Sequence variants of a nanobody against a Solirubrobacter histidine kinase

The target is a histidine kinase from Solirubrobacter, possibly a single domain of it: MSEIRTLVGEAAIPVALDTTGEPRHVPEIVGASAHRVIRTALDAASSASEASVVIEYVPGALVIQVDDDGGGRCSRDFAELRELAAALGGGLRATAGPDGFRVRAWLPTEGQPPSPGAPPAPR

The starting nanobody, numbered sequentially along its chain, is: EVQLVESGGGLVQPGRSLTLSCAASGSISDFLSTGWYRQAPGKQRELVAAIFDDFTGVADSVKGRFTISRDNAKNSIYLQMNSLRPEDTALYYCARRRAGFRSYTYWGQGTQVTVSS

Computed backbone of the complex, before any changes:
């Protein structure tokens, strides 16, 4: 999770980072997934002047939302990240609009298969 | 401006059910998450249930007993509380977190739930 603060600090545009909820330890795969979601969303923010990253600890999950104020950008392919989130039992939605782009992710922190790292992915 | 009003609290016997409601005024389509918190006397406020898009979660202490839901047409969220126990006694708050560039959590005034025989 501290790596996310570094990631935000290294972004090419100003990024507001907010963490809310009751912080707790999360599995390494959840933390790595959150980092990857944030990095990919910020990289896709090429036309933006600023971005916002919210990390929220909720019961059983980590919620990630990245907003930027870029407009008119092309849809980026988030399919791999959506599959990653689904493998954790969660999901990811990326929405392009006239006022900006939003990536929202639900990353379960409970009930993860311990190992071999092949979680169920029902559809 | 968003205002949140909770209702549905009361005094009930163990094993009974209550439904809490949280109505919002103002536009809330852009919220990150919505949740129910509770605070018992002498304890810290804890998140008991949250809803985010199509996903929900409840704290382990209430899993299988509490369910959170949302009605976007009525701008409301609900907490269905079944099989209530004395340890569920608390002041229950709904909260909505504003998404975007200036994040902020909106809190209701709270509704008291008391579970006692």
């Amino acid at each position: 999770m501290s790596e996310i603060r570094t990631l935000v600090g290294e972004a090419a545009i100003p990024v507001a980072l907010d963490t809310t909820g009751e912080p707790r330890h999360v599995p390494e795969i959840v933390g790595a997934s959150a980092h990857r979601v944030i990095r990919t969303a910020l990289d896709a923010a090429s036309s933006a002047s600023e971005a916002s990253v919210v990390i929220e600890y909720v019961p059983g999950a980590l919620v990630i939302q990245v907003d930027d104020d870029g407009g008119g950008r092309c849809s980026r392919d988030f399919a791999e990240l959506r599959e990653l989130a689904a493998a954790l039992g969660g999901g990811l939605r990326a929405t392009a609009g006239p006022d900006g782009f939003r990536v929202r992710a639900w990353l379960p922190t409970e009930g993860q298969p311990p190992s071999p790292g092949a979680p169920p992915a029902p559809r | 401006e968003v205002q949140l009003v909770e209702s549905g609290g009361g005094l009930v016997q163990p094993g009974r059910s209550l439904t809490l409601s949280c109505a919002a005024s103002g536009s809330i389509s852009d919220f990150l998450s919505t949740g129910w918190y509770r605070q018992a006397p002498g304890k810290q406020r804890e998140l008991v249930a949250a809803i985010f898009d199509d996903f929900t979660g409840v704290a382990d202490s209430v899993k299988g007993r509490f369910t959170i839901s949302r009605d976007n047409a009525k701008n409301s969220i609900y907490l269905q509380m079944n099989s209530l126990r004395p340890e569920d006694t608390a002041l229950y708050y709904c909260a909505r977190r504003r998404a975007g560039f200036r994040s902020y959590t909106y809190w209701g005034q709270g509704t008291q739930v008391t579970v006692s025989s």

All structures and binding changes here come from computer predictions, not lab measurements.

1. Modeling of F52W against the target places it far above the starting design. In the binder's second binding loop, CDR2, Phe52 rests on the target's Val63, Arg104 and Trp106. The larger Trp52 keeps the last two and trades Val63 for Arg93 and Ala105. Elsewhere, binder Ala99 gains contact with target Val54 and a backbone hydrogen bond to Gln65, so the benefit may extend beyond the ring itself. This variant becomes the parent, the design on which further replacements are made.

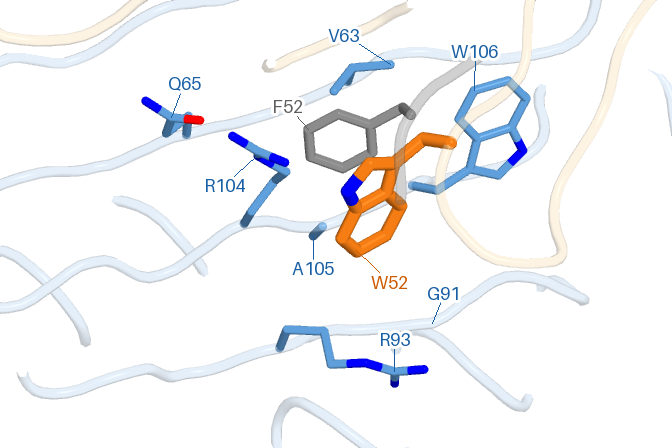
F52W near target Val63, Arg93, Arg104 and Trp106, with the old side chain gray, the new one orange and target residues blue. The close-ups each come from a single predicted structure, whose polar contacts are dashed; some don't hold up in repeat predictions, and the text doesn't count them.

2. This trial models I51W, R97A and G100L, which together appear to impair binding severely. In CDR3, Ala97 loses arginine's salt bridge to target Asp18 and its contact with Thr20, while Leu100 lacks glycine's backbone hydrogen bond to target Ser52. The binder shifts, and its position 51, formerly grazing target Trp106, now meets Gly117. No single replacement can be blamed, and the parent stays.

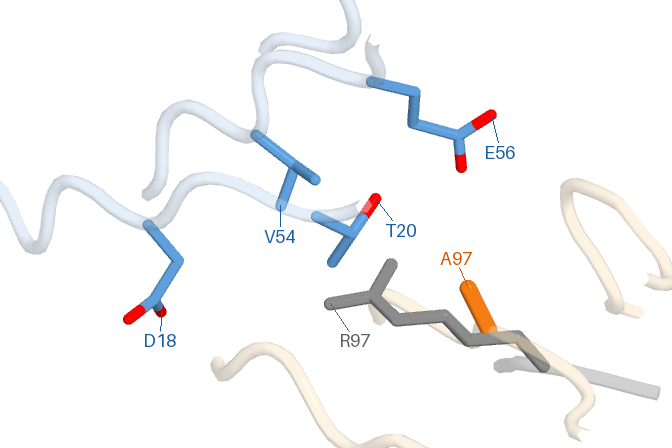
R97A beside target Asp18, Thr20, Val54 and Glu56.

3. What R97K and F101K do, in the prediction, is reduce binding. Binder Lys97 hydrogen-bonds to target Thr20 but lacks the salt bridge to Asp18. Binder Phe101 lies across the target's Glu50 to Ser52 and Asp67 to Asp69, whereas Lys101 reaches only Glu50, forming a salt bridge. Even on this acidic patch, a broad ring may be worth more than a complementary charge. Neither replacement is kept.

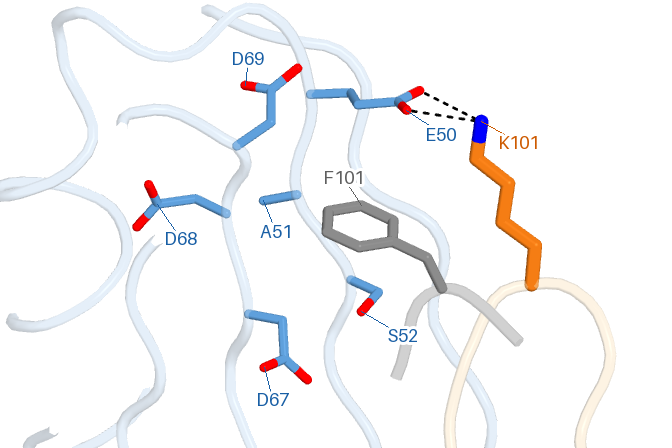
F101K among target Glu50 to Ser52 and Asp67 to Asp69.

4. The variant with S29T, D54E and R97F is predicted to be a better binder than the parent. Binder Thr29 only brushes target Arg104, and binder position 54 makes no lasting contact before or after. Phe97 gives up the salt bridge to target Asp18 and spreads over Thr20, Val54 and Glu56. That wider packing is a plausible cause, though it is not isolated. All three replacements carry forward.

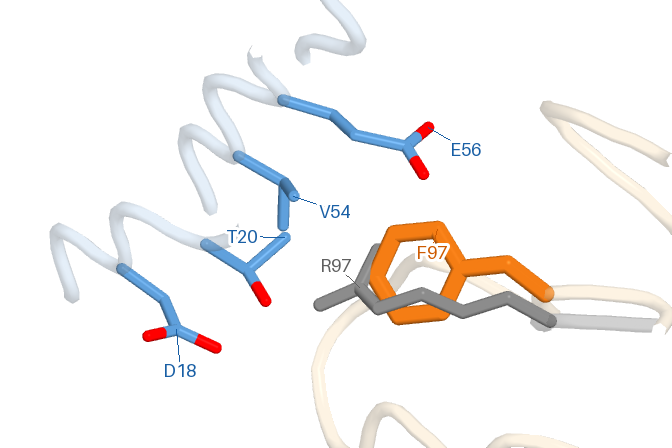
R97F with target Asp18, Thr20, Val54 and Glu56.

5. Modeling of S33T with W52F places the pair above the parent. In CDR1, Thr33 keeps serine's hydrogen bond to target Glu56 and, with its extra methyl group, also packs against Glu56 and Val63. The restored Phe52 holds target Arg104 and Trp106 but releases Arg93 and Ala105. Since tryptophan is strongly favored in trial 1, threonine may be outweighing a loss, or the preferred ring may depend on its surroundings. Both replacements enter the parent.

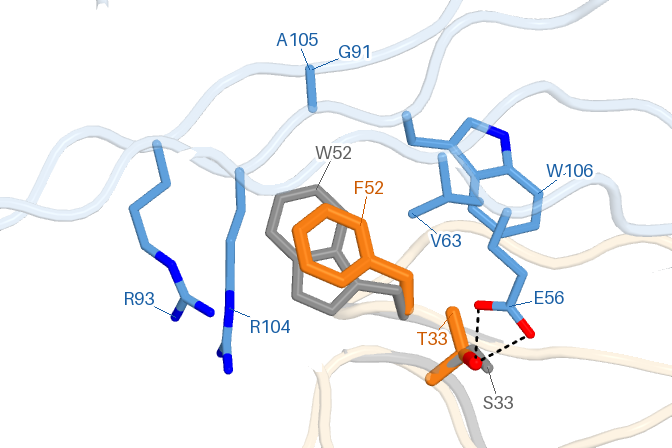
W52F and S33T near target Glu56, Val63, Arg104 and Trp106.

6. The replacement modeled here is T33Y, and it appears to weaken binding. Binder Tyr33 still hydrogen-bonds to target Glu56 but leans on the target's Val58 instead of Val63. Binder Phe97 also loses target Thr20 and Glu56, suggesting that the bulky tyrosine disturbs its neighbor's fit. Thr33 stays.

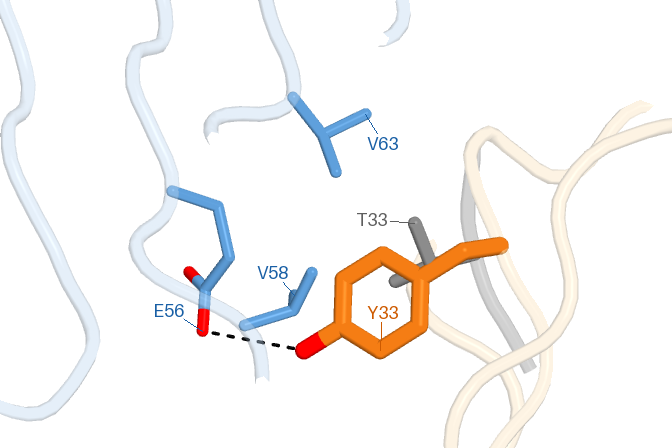
T33Y beside target Glu56, Val58 and Val63.

7. What F31W does, basically, is leave predicted binding about where it was. With either ring, binder residue 31 hydrogen-bonds to target Arg104 through its backbone. A main-chain interaction need not depend on the side chain, which probably explains the indifference. The parent keeps Phe31.

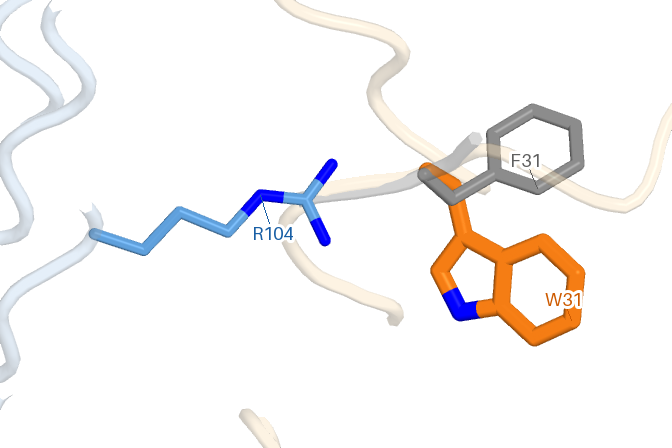
F31W next to target Arg104.

8. The variant carrying D30Y, F52Q and F55L is computed to be a far worse binder than the parent. In the parent, Asp30 forms a salt bridge with target Arg102, Phe52 sits on target Arg104 and Trp106, and Phe55 covers target Gly90, Gly91 and Trp106. The variant cannot be placed reliably on the target, so its contacts are unknown. Removing a charge and two contacting rings at once may simply cost too much, and the set is dropped.

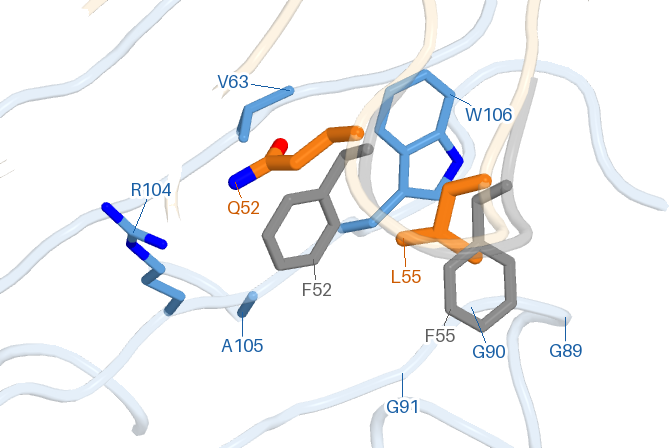
F55L and F52Q, with the variant laid onto the parent's pose, near target Gly90, Gly91, Arg104 and Trp106.

9. The prediction for S103E places it far below the parent. Binder Ser103 only skims target Asp18 and Val54, and Glu103 finds no stable partner. Hydrogen bonds vanish elsewhere, from binder Thr33 to target Glu56 and from binder Gly100 to target Ser52. A longer, negative side chain near the target's Asp18 may be repelled or crowded, unsettling the loops. Ser103 is retained.

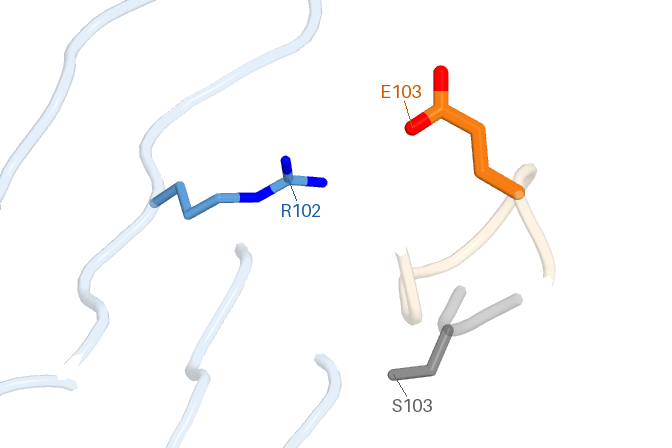
S103E and target Arg102, with the parent laid onto the variant's pose.

10. Modeled next is V58A, which appears to leave binding essentially unaffected. The binder's Val58 makes only glancing contact with target Pro59, and alanine does the same, so there seems to be little packing to lose. The parent is unchanged.

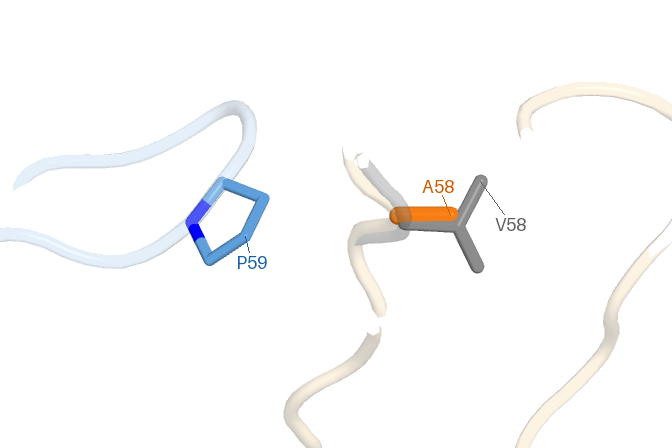
The binder's V58A beside target Pro59.

11. The effect of F55A is to leave predicted binding much as it was. Binder Ala55 still touches target Trp106 but no longer covers Gly90 and Gly91. Meanwhile, binder Phe52 leaves target Arg104 and picks up the target's Val58, Ala61 and Val63, which may compensate for the missing ring. Phe55 stays in the parent.

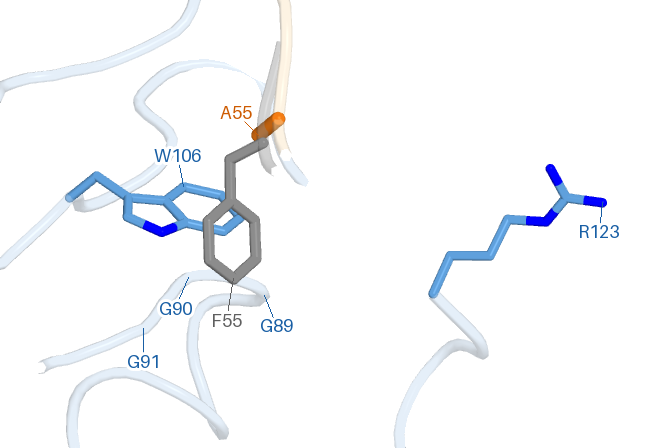
F55A near target Gly89, Gly90, Gly91 and Trp106.

12. Against this target, the D30E variant is expected to bind about as well as the parent. Binder Glu30 keeps the negative charge but loses aspartate's salt bridge to target Arg102 and merely grazes Arg104. That bridge therefore seems dispensable, although Asp30 is retained.

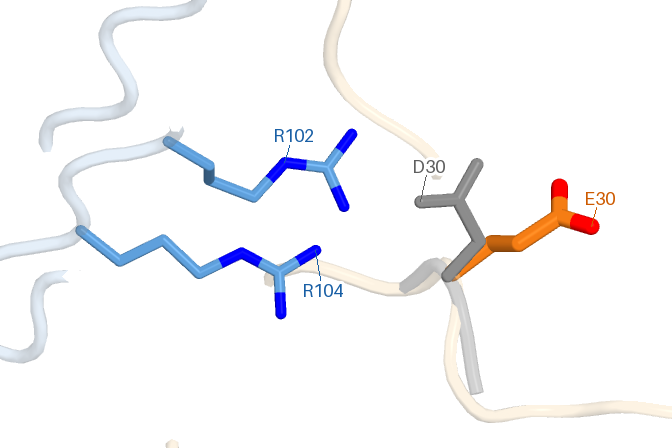
D30E with target Arg102 and Arg104.

13. Modeling of D30E, T56V and A99Y together puts them far below the parent. Glu30 again loses the salt bridge, a change tolerated alone, and binder residue 56 only brushes target Trp106 in either form. Binder Ala99 nestles against target Val54 and Gln65, with a backbone hydrogen bond to the latter. Tyr99 loses that bond and Val54, while gaining a hydrogen bond to target Arg102. Bulk at position 99 is the likeliest culprit, though unproven, and nothing carries forward.

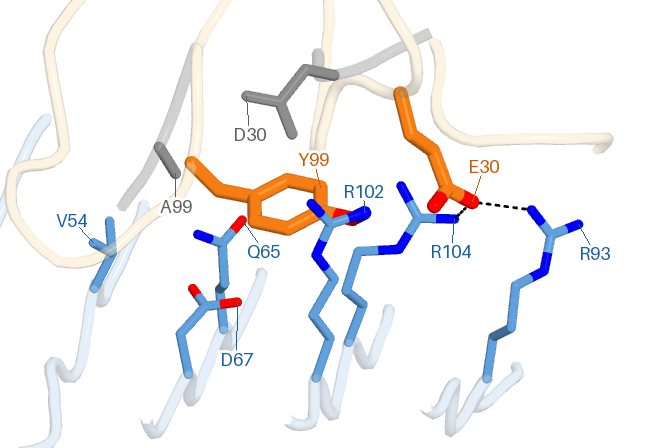
A99Y and D30E near target Val54, Gln65, Arg102 and Arg104.

14. This trial models L32E, and it appears to impair binding. Binder Leu32 fits against target Val63, Gln65 and Arg104, while Glu32 hardly reaches even the arginine. The binder shifts and makes some new contacts, but loses its salt bridge to target Arg102 and its backbone hydrogen bond to Arg104. The site seems to prefer nonpolar packing despite the nearby positive charge. Leu32 stays.

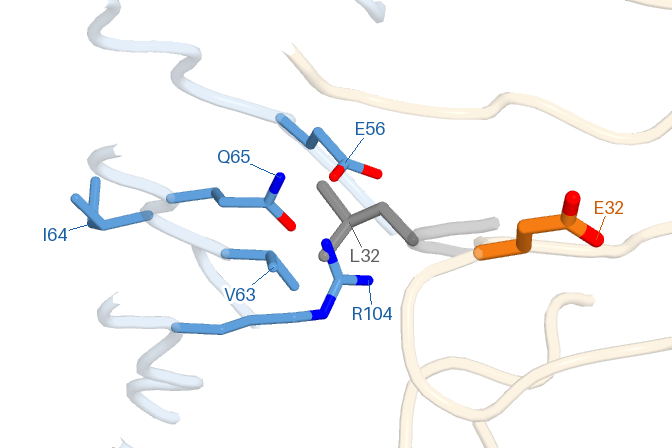
L32E among target Glu56, Val63, Gln65 and Arg104.

15. What F55G and F97R do is sharply reduce predicted binding. Binder Gly55 loses all steady contact, even the one with target Trp106 that alanine preserves. Arg97 keeps target Thr20 but not Val54 or Glu56, and binder Ala99 loses its hydrogen bond to target Gln65. Lost packing and glycine's flexibility could both contribute. The parent stands.

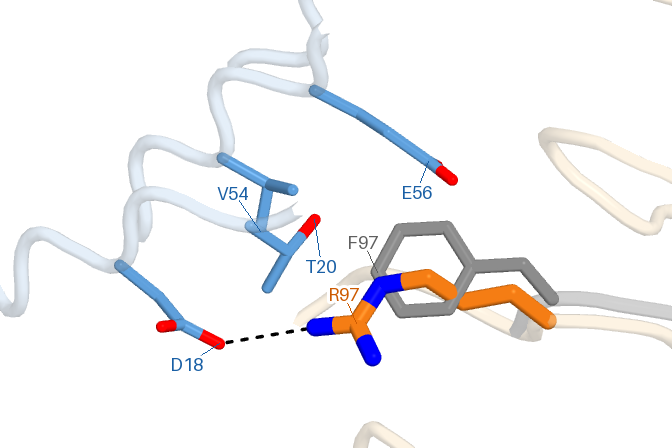
F97R beside target Asp18, Thr20, Val54 and Glu56.

16. The variant with V58Y, F97R and F101L is predicted to be a far worse binder than the parent. Binder Tyr58, like valine, only skims target Pro59. Arg97 restores the salt bridge to target Asp18 but gives up Val54 and Glu56. Leu101 holds target Glu50 and Ala51 while losing Ser52, Asp67 and Asp68. The recovered charge pair apparently cannot make up for two lost CDR3 rings, and none of these replacements is kept.

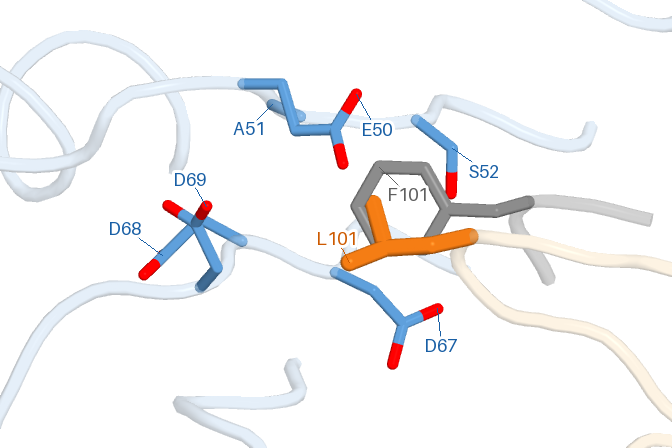
F101L among target Glu50 to Ser52 and Asp67 to Asp69.

The best design overall comes from trial 5 and is predicted to bind far better than the start. It carries S29T, S33T, D54E and R97F, with position 52 back to phenylalanine.

Its sequence is: EVQLVESGGGLVQPGRSLTLSCAASGSITDFLTTGWYRQAPGKQRELVAAIFDEFTGVADSVKGRFTISRDNAKNSIYLQMNSLRPEDTALYYCARFRAGFRSYTYWGQGTQVTVSS

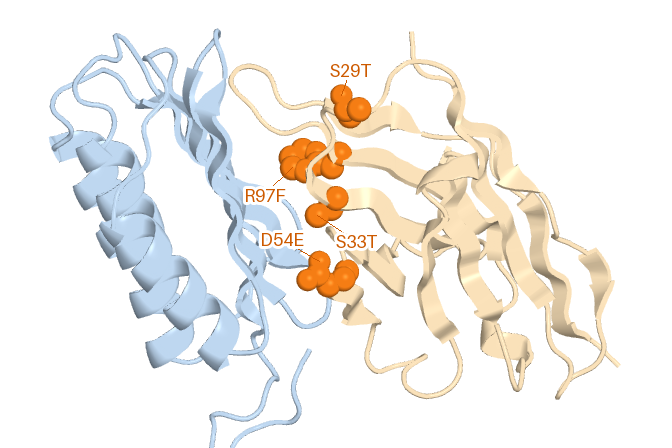
The final complex, with the target pale blue, the binder pale orange and side chains that differ from the start as orange spheres.

For this target, the predictions favor a binder that packs closely across its strands. In CDR3, that means phenylalanine at 97 over target Thr20, Val54 and Glu56, and another at 101 over target Glu50 to Ser52, Asp67 and Asp68. Between them, small residues at 99 and 100 make backbone hydrogen bonds to target Gln65 and Ser52. These four preferences are inferred from combined replacements.

In CDR1, the predictions favor nonpolar Leu32 and compact Thr33 against target Val63, with the threonine hydrogen-bonding to target Glu56. In CDR2, they favor an aromatic residue at 52 against target Arg104 and Trp106. Tryptophan wins the only direct comparison there, although the best design has phenylalanine. The salt bridges from binder Asp53 to target Arg93 and binder Lys63 to target Glu110 are not directly tested, while binder positions 30, 31, 55 and 58 each tolerate the one replacement tried alone.

The predictions argue against glutamate at binder positions 32 and 103 and tyrosine at 33. Less certainly, they also disfavor bulk at 99 or 100, and trading a well-packed CDR3 ring for a salt bridge.